# Fitting a minibinder to replication factor A protein 3

A phenylalanine ends the target chain, its ring part of a hydrophobic patch shared with the preceding helix. The target is replication factor A protein 3 from Chytridiomycetes, possibly just one domain of it, and the binder is a helical protein of 71 residues. All structures and binding outcomes here come from computation, not measurement.

Target sequence: MNTPRVNSELIGNFKGKTVRIVGRVLSSMEDGTTILESSDGGQVKVKLTSTNGFQQDLYVEVIGKVESDMSIIESSTVEFGDAMDIDSYNKMVLLSLQFPDLF

Starting binder: SYEGMTPEERAYMERLERVVEELRELSRKMNRTTLELLIEVVGEAAYESPGPEPAKELLRELEEELKEDLQ

Structure prediction before any mutation:
């Protein structure tokens, strides 16, 4: 696994590394500053680089580098829509990290 | 046969089988969007070379389940 999947509680373990995180868009400003509600309920600040923003309440996956302030500098995104079983995704994150070289 | 595995290899496979079973049970609760994401996760493991058989088995099951949901 080159790009681990994380939630907001885990981000601090990955400073300086590229991660994948899924969350619901709480706000997205025109300067690219976006706040996601992560799969564990915590908030994550994302600075978008490849797009100008997202519609509120959509679920998105962000791939990006974790900065020292716990924000993420985004390198790519995938939009999922407005319905995701986010609690199941969170359990999947935790299970996948038991085998970080595989998942 | 598993008789050729070291104790360490067997323990690894047993832990992996447990994680895969938990992912299988989790998939039964997922909607389509979340299931598609799980398929990506399991696919990464299944396509490691050589990928572990429990991951390959789960991937086949999930892909078949998705086809049935497509109608």
């Amino acid at each position: 696994m080159n790009t681990p999947r994380v939630n907001s509680e885990l981000i601090g373990n990955f400073k300086g590394k590229t991660v994948r995180i899924v969350g619901r868009v709480l706000s997205s400003m025109e300067d690219g500053t976006t706040i996601l509600e992560s799969s564990d309920g915590g908030q994550v600040k994302v600075k978008l680089t490849s797009t100008n923003g997202f519609q509120q309440d959509l679920y998105v996956e962000v791939i990006g580098k974790v900065e020292s302030d716990m924000s993420i500098i985004e390198s790519s995104t995938v939009e999922f829509g407005d319905a995701m079983d986010i609690d199941s995704y969170n359990k999947m994150v935790l299970l996948s990290l038991q085998f970080p070289d595989l998942f | 046969s598993y008789e050729g595995m070291t104790p360490e290899e067997r323990a690894y496979m047993e832990r992996l089988e447990r994680v895969v079973e938990e992912l299988r049970e989790l998939s039964r609760k997922m909607n389509r969007t979340t299931l598609e994401l799980l398929i990506e996760v399991v696919g990464e493991a299944a396509y490691e070379s050589p990928g572990p058989e429990p991951a390959k088995e789960l991937l086949r099951e999930l892909e078949e389940e998705l086809k049935e949901d497509l109608q």

The binder's first helix lies along target L95 and F99. Its second runs from target F80 past M92 to the terminal F103. Every mutation is in the binder, and each trial is compared with the parent, the best design so far.

## Trial 1

Q: What happens with R15→L and L23→H in helix 1, plus V41→Y in helix 2?

A: Computed binding goes down sharply, and no reliable pose emerges. In the parent, R15 touches target F99, while L23 and V41 share target M92 and F103. A polar histidine and a bulky tyrosine may disrupt that hydrophobic cluster, though the three mutations cannot be separated.

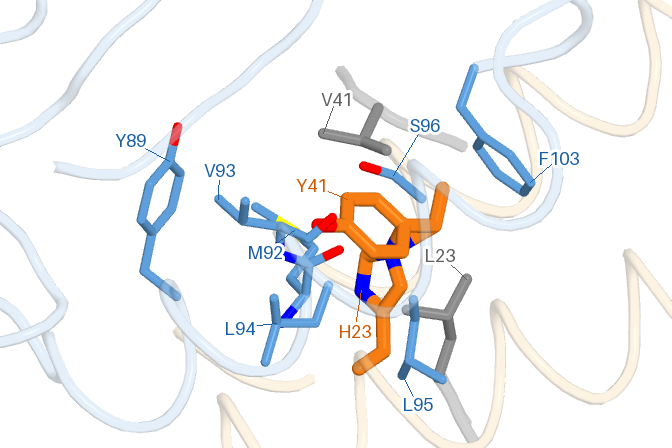
V41→Y and L23→H laid onto the parent's pose near target M92, L95 and F103, with old side chains gray, new ones orange and target residues blue. Dashes in these pictures mark polar contacts in a single prediction; the text follows the consensus of the predictions, so the two can differ.

## Trial 2

Q: How does E22→V, alone in helix 1, fare?

A: It is a much poorer predicted binder. Valine keeps the glutamate's contact with target L95 and adds K91, while binder V19, L23 and L26 lose target Q98, F103 and S88, respectively. These shifts do not readily explain so large a drop.

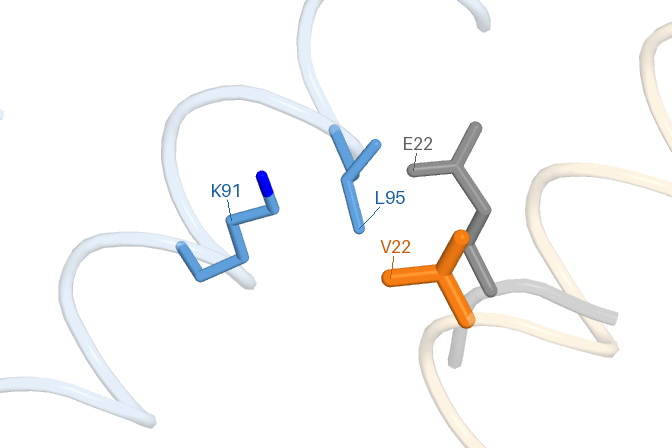
E22→V beside target K91 and L95.

## Trial 3

Q: What about R15→Y together with E44→V in helix 2?

A: The pair is predicted to be strongly deleterious, leaving the pose uncertain. The parent's E44 forms salt bridges with target R5 and R20, which valine cannot do. That is a plausible cause, but tyrosine in place of R15, beside target F99, may contribute.

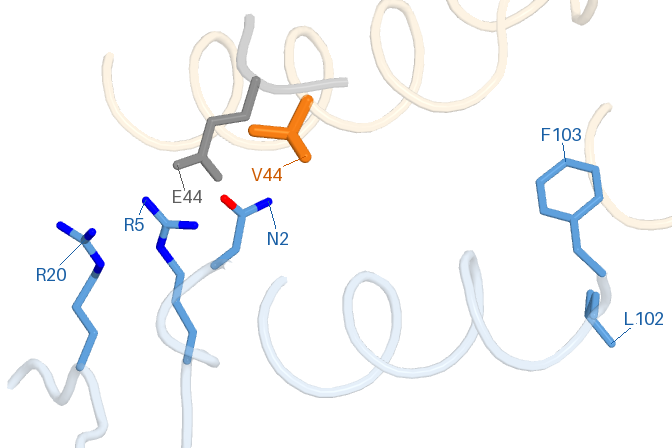
E44→V near target R5 and R20.

## Trial 4

Q: Suppose R15→I comes with T33→Q and A45→F, both in helix 2?

A: The variant underperforms badly in silico. I15 still touches target F99. Q33 leaves target F80 and hydrogen-bonds to the backbone of A83 and M84, while F45 keeps target F103 but loses L102. Binder L38 also loses target M92, so the larger side chains may unseat helix 2.

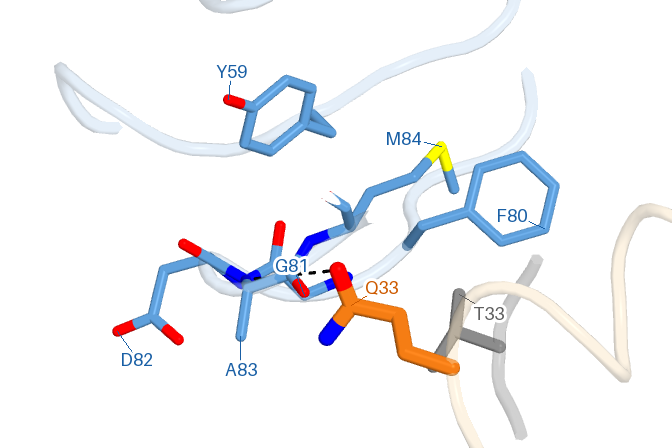
T33→Q near target F80, A83 and M84.

## Trial 5

Q: Where do L26→N in helix 1 and V41→E lead?

A: They are expected to hurt greatly, and the binder cannot be placed with confidence. In the parent, L26 rests on target S88 and K91, and V41 on R5, M92 and F103. Glutamate might pair with that arginine, but burying charge beside the other two is probably costly. Asparagine also removes hydrophobic surface.

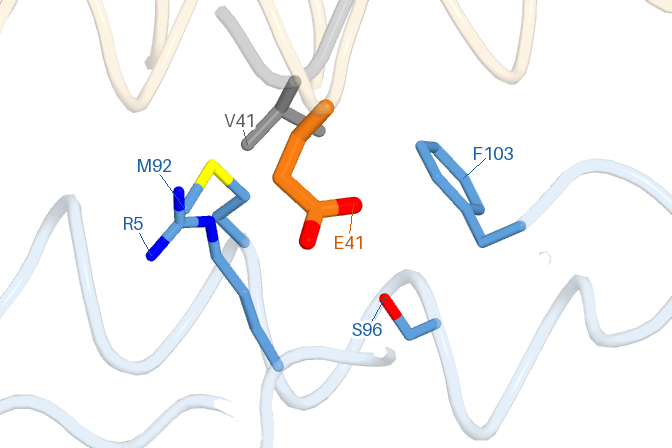
V41→E among target R5, M92 and F103.

## Trial 6

Q: What follows from L16→A and K29→N in helix 1, with N31→R in the next loop?

A: Computed binding goes down. R31 trades a hydrogen bond to the backbone of target A83 for a salt bridge with D85, which N29, like the lysine, only grazes. A16 still reaches target F99 and L102, but binder V19 loses target L95 and L23 loses M92. Looser helix packing may outweigh the new charge pair.

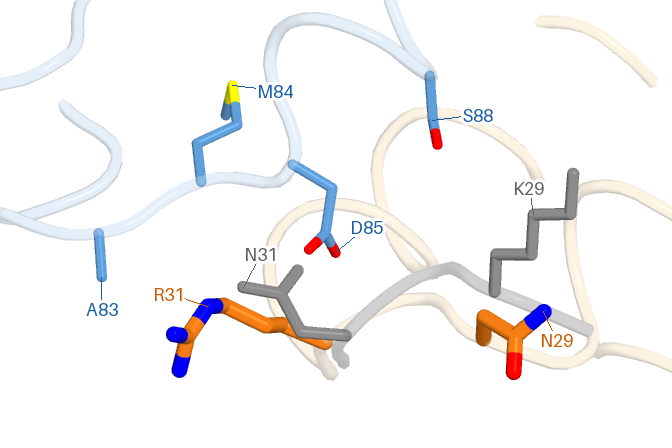
N31→R and K29→N near target A83, M84 and D85.

## Trial 7

Q: How do two aromatics, L23→F and helix 2's L37→W, compare with the leucines?

A: They make a poorer predicted binder. F23 adds target S96 to the leucine's contacts. W37 keeps target F80, Y89 and M92 and adds R5 and M84, but binder V41 loses target M92. Crowding is possible, though neither ring is tested alone here.

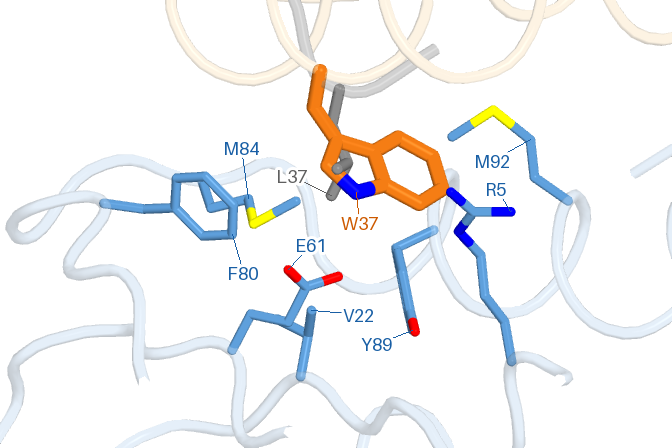
L37→W among target R5, F80, M84, Y89 and M92.

## Trial 8

Q: What do V19→E and E22→P in helix 1 do alongside E44→A?

A: They are predicted to be highly deleterious, with no dependable pose. Any could be responsible: glutamate puts charge where V19 meets target L95 and F99, proline tends to break helices, and alanine cannot pair with target R5 and R20.

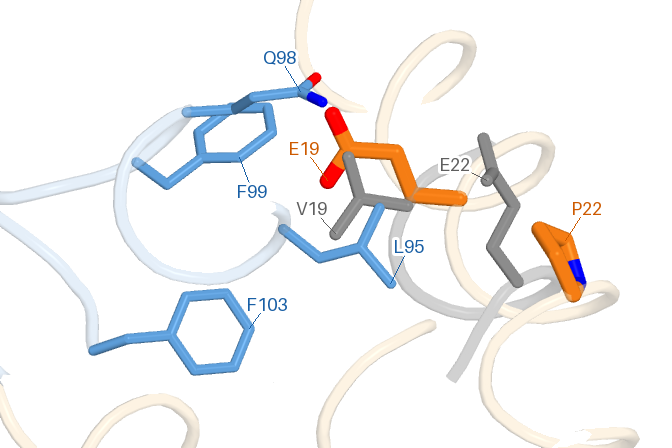
V19→E and E22→P laid onto the parent's pose near target L95, Q98 and F99.

## Trial 9

Q: What is the effect of Y12→I and V19→T, both in helix 1?

A: Computed binding falls steeply, and the pose is unresolved. Both original residues touch target F99. Threonine has valine's shape but brings a hydroxyl to a greasy surface, while isoleucine lacks tyrosine's ring and reach. Either could weaken this end of the interface.

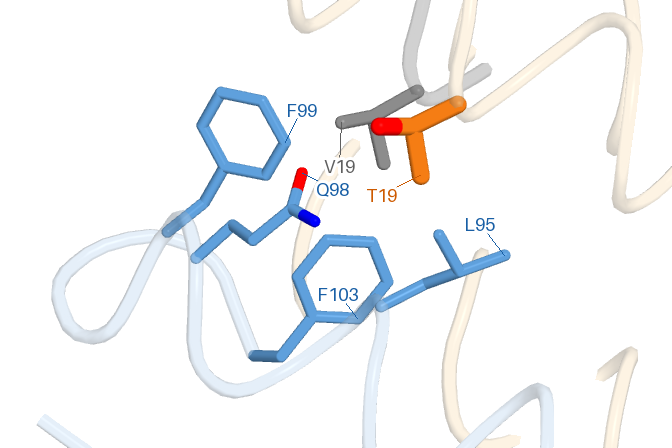
V19→T beside target L95, Q98 and F99.

## Trial 10

Q: And R15→K with L23→Y and, in helix 2, E48→N?

A: This variant underperforms in silico. K15 keeps target F99 and adds Q98, and Y23 gains hydrogen bonds to target S96 and the M92 backbone. However, N48 only brushes target L102, where glutamate rested, and binder V41 loses target M92. The new bonds may not repay the lost packing.

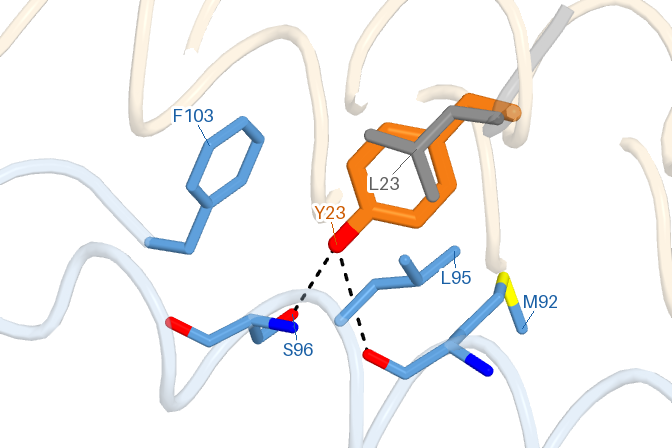
L23→Y among target M92, L95, S96 and F103.

## Trial 11

Q: What does L37→F do by itself?

A: It is expected to hurt. The ring retains target F80, Y89 and M92 and also reaches R5, V22 and E61. Together with the tryptophan trial, this suggests that leucine fits this hollow better than an aromatic, despite touching less of it.

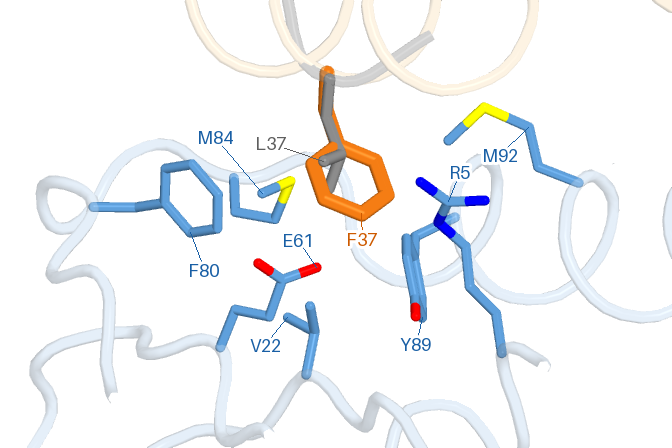
L37→F among target R5, V22, E61, F80, Y89 and M92.

## Trial 12

Q: What comes of N31→M in the loop between helices 1 and 2?

A: It is a far better predicted binder and becomes the parent. Methionine gives up the hydrogen bond to target A83 and lies across A83, M84 and D85. Farther away, binder Y12 gains a hydrogen bond to target D101, while binder L23 loses target F103. The flexible side chain may let the whole binder settle differently.

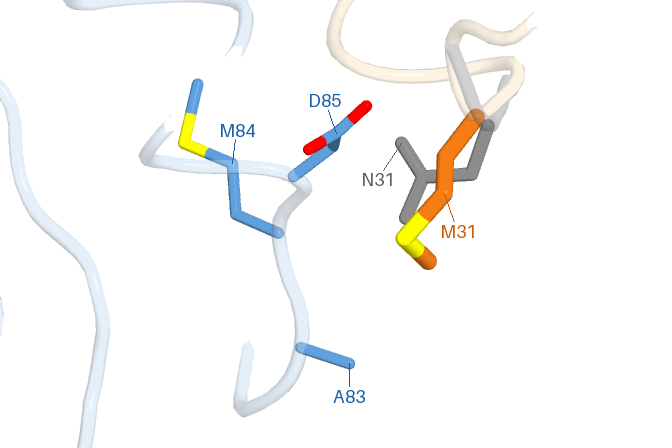
N31→M against target A83, M84 and D85.

## Trial 13

Q: What if that position then takes M31→Y?

A: Computed binding drops heavily, and no trustworthy pose remains. A broad, rigid ring may not fit where methionine follows target A83, M84 and D85.

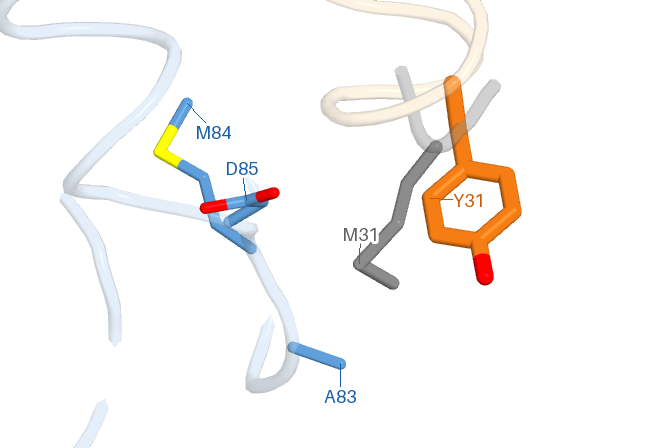
M31→Y near target A83, M84 and D85.

## Trial 14

Q: How does the parent respond to L26→Q and, in the loop, M30→H?

A: The pair is predicted to be severely deleterious, with the binder's placement unclear. Both original residues cover target S88, and L26 also meets K91. Polar replacements probably seal this edge less well, echoing the trial containing L26→N.

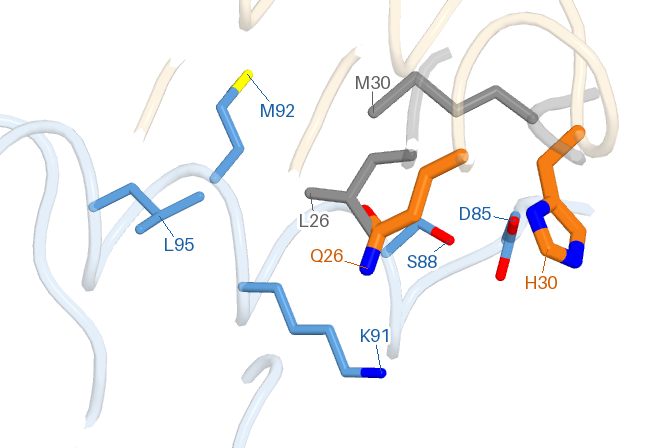
L26→Q and M30→H laid onto the parent's pose near target S88, K91 and M92.

## Trial 15

Q: What results from L16→F and L23→F, with K56→R in helix 3?

A: This variant outperforms the parent in silico and replaces it. F16 keeps target F99 and L102, F23 keeps M92 and L95, and both add F103. R56, like the lysine, hardly meets target L102. Aromatic packing around the terminal ring is a likely reason, though no mutation is isolated and F23 also appeared in trial 7's poorer predicted binder.

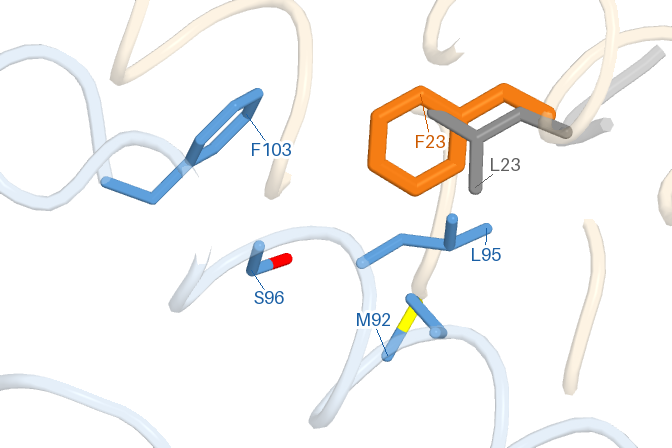
L23→F among target M92, L95, S96 and F103.

## Trial 16

Q: What about the reversion M31→N, combined with E63→F in helix 3?

A: The combination is predicted to be beneficial and is carried forward. N31 trades methionine's packing for its original hydrogen bond to the target A83 backbone. Position 63 has no stable target contact before or after, and binder K29 now sits near the like-charged target K91. The contacts do not explain the gain, but methionine is evidently dispensable in this background.

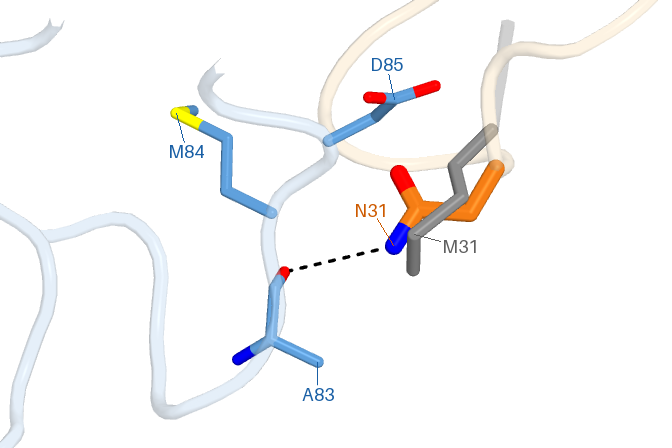
M31→N beside target A83, M84 and D85.

## Trial 17

Q: What does E22→I do?

A: It is predicted to be roughly neutral, so the parent stays. Isoleucine touches target L95 as glutamate does, while binder L26 loses target M92. Valine fared much worse in an earlier parent, a difference the contacts leave unexplained.

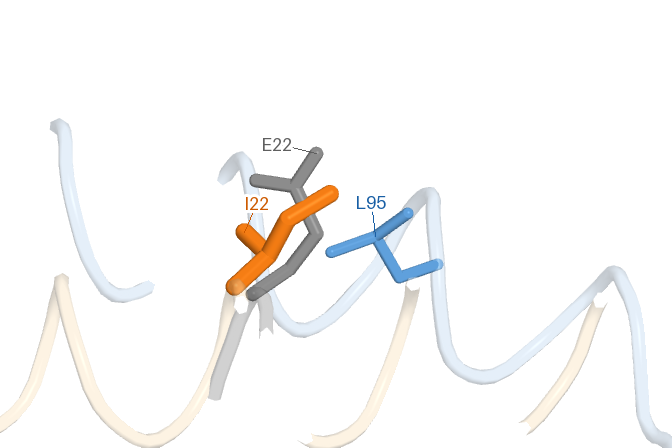
E22→I beside target L95.

## What the predictions favor

The best design, from trial 16, carries L16→F, L23→F, K56→R and E63→F. It is a far better predicted binder than the start, with a confidently modelled interface.

Final binder: SYEGMTPEERAYMERFERVVEEFRELSRKMNRTTLELLIEVVGEAAYESPGPEPARELLRELFEELKEDLQ

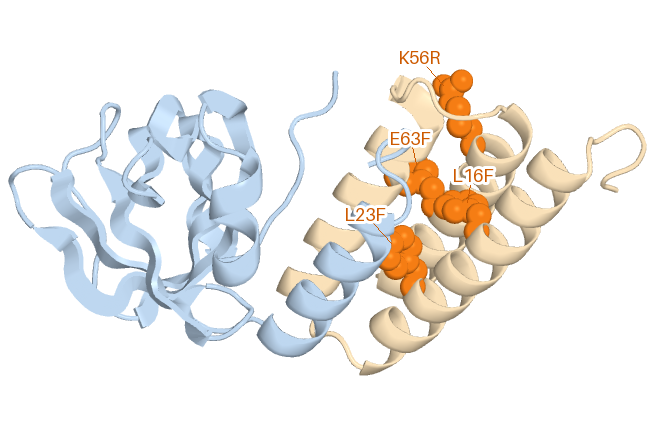
The final complex, with the target pale blue, the binder pale orange and side chains that differ from the start as orange spheres.

The predictions favor hydrophobic cover for target M92, L95, F99, L102 and F103: phenylalanines at binder positions 16 and 23, compact valines at 19 and 41, and alanine at 45. Binder L37 suits target F80 and Y89, while L26 and M30 cover target S88.

Around this core, they favor binder E44 facing target R5 and R20, and Y12 reaching target F99 and D101. Binder position 31 accommodates asparagine or methionine, depending on the background.

Single mutations argue against phenylalanine at binder position 37, tyrosine at 31 and valine at 22. With less certainty, combined mutations argue against polar residues at 19, 23, 26 and 41, and against removing the charge at 44. Extra contacts alone do not ensure better predicted binding.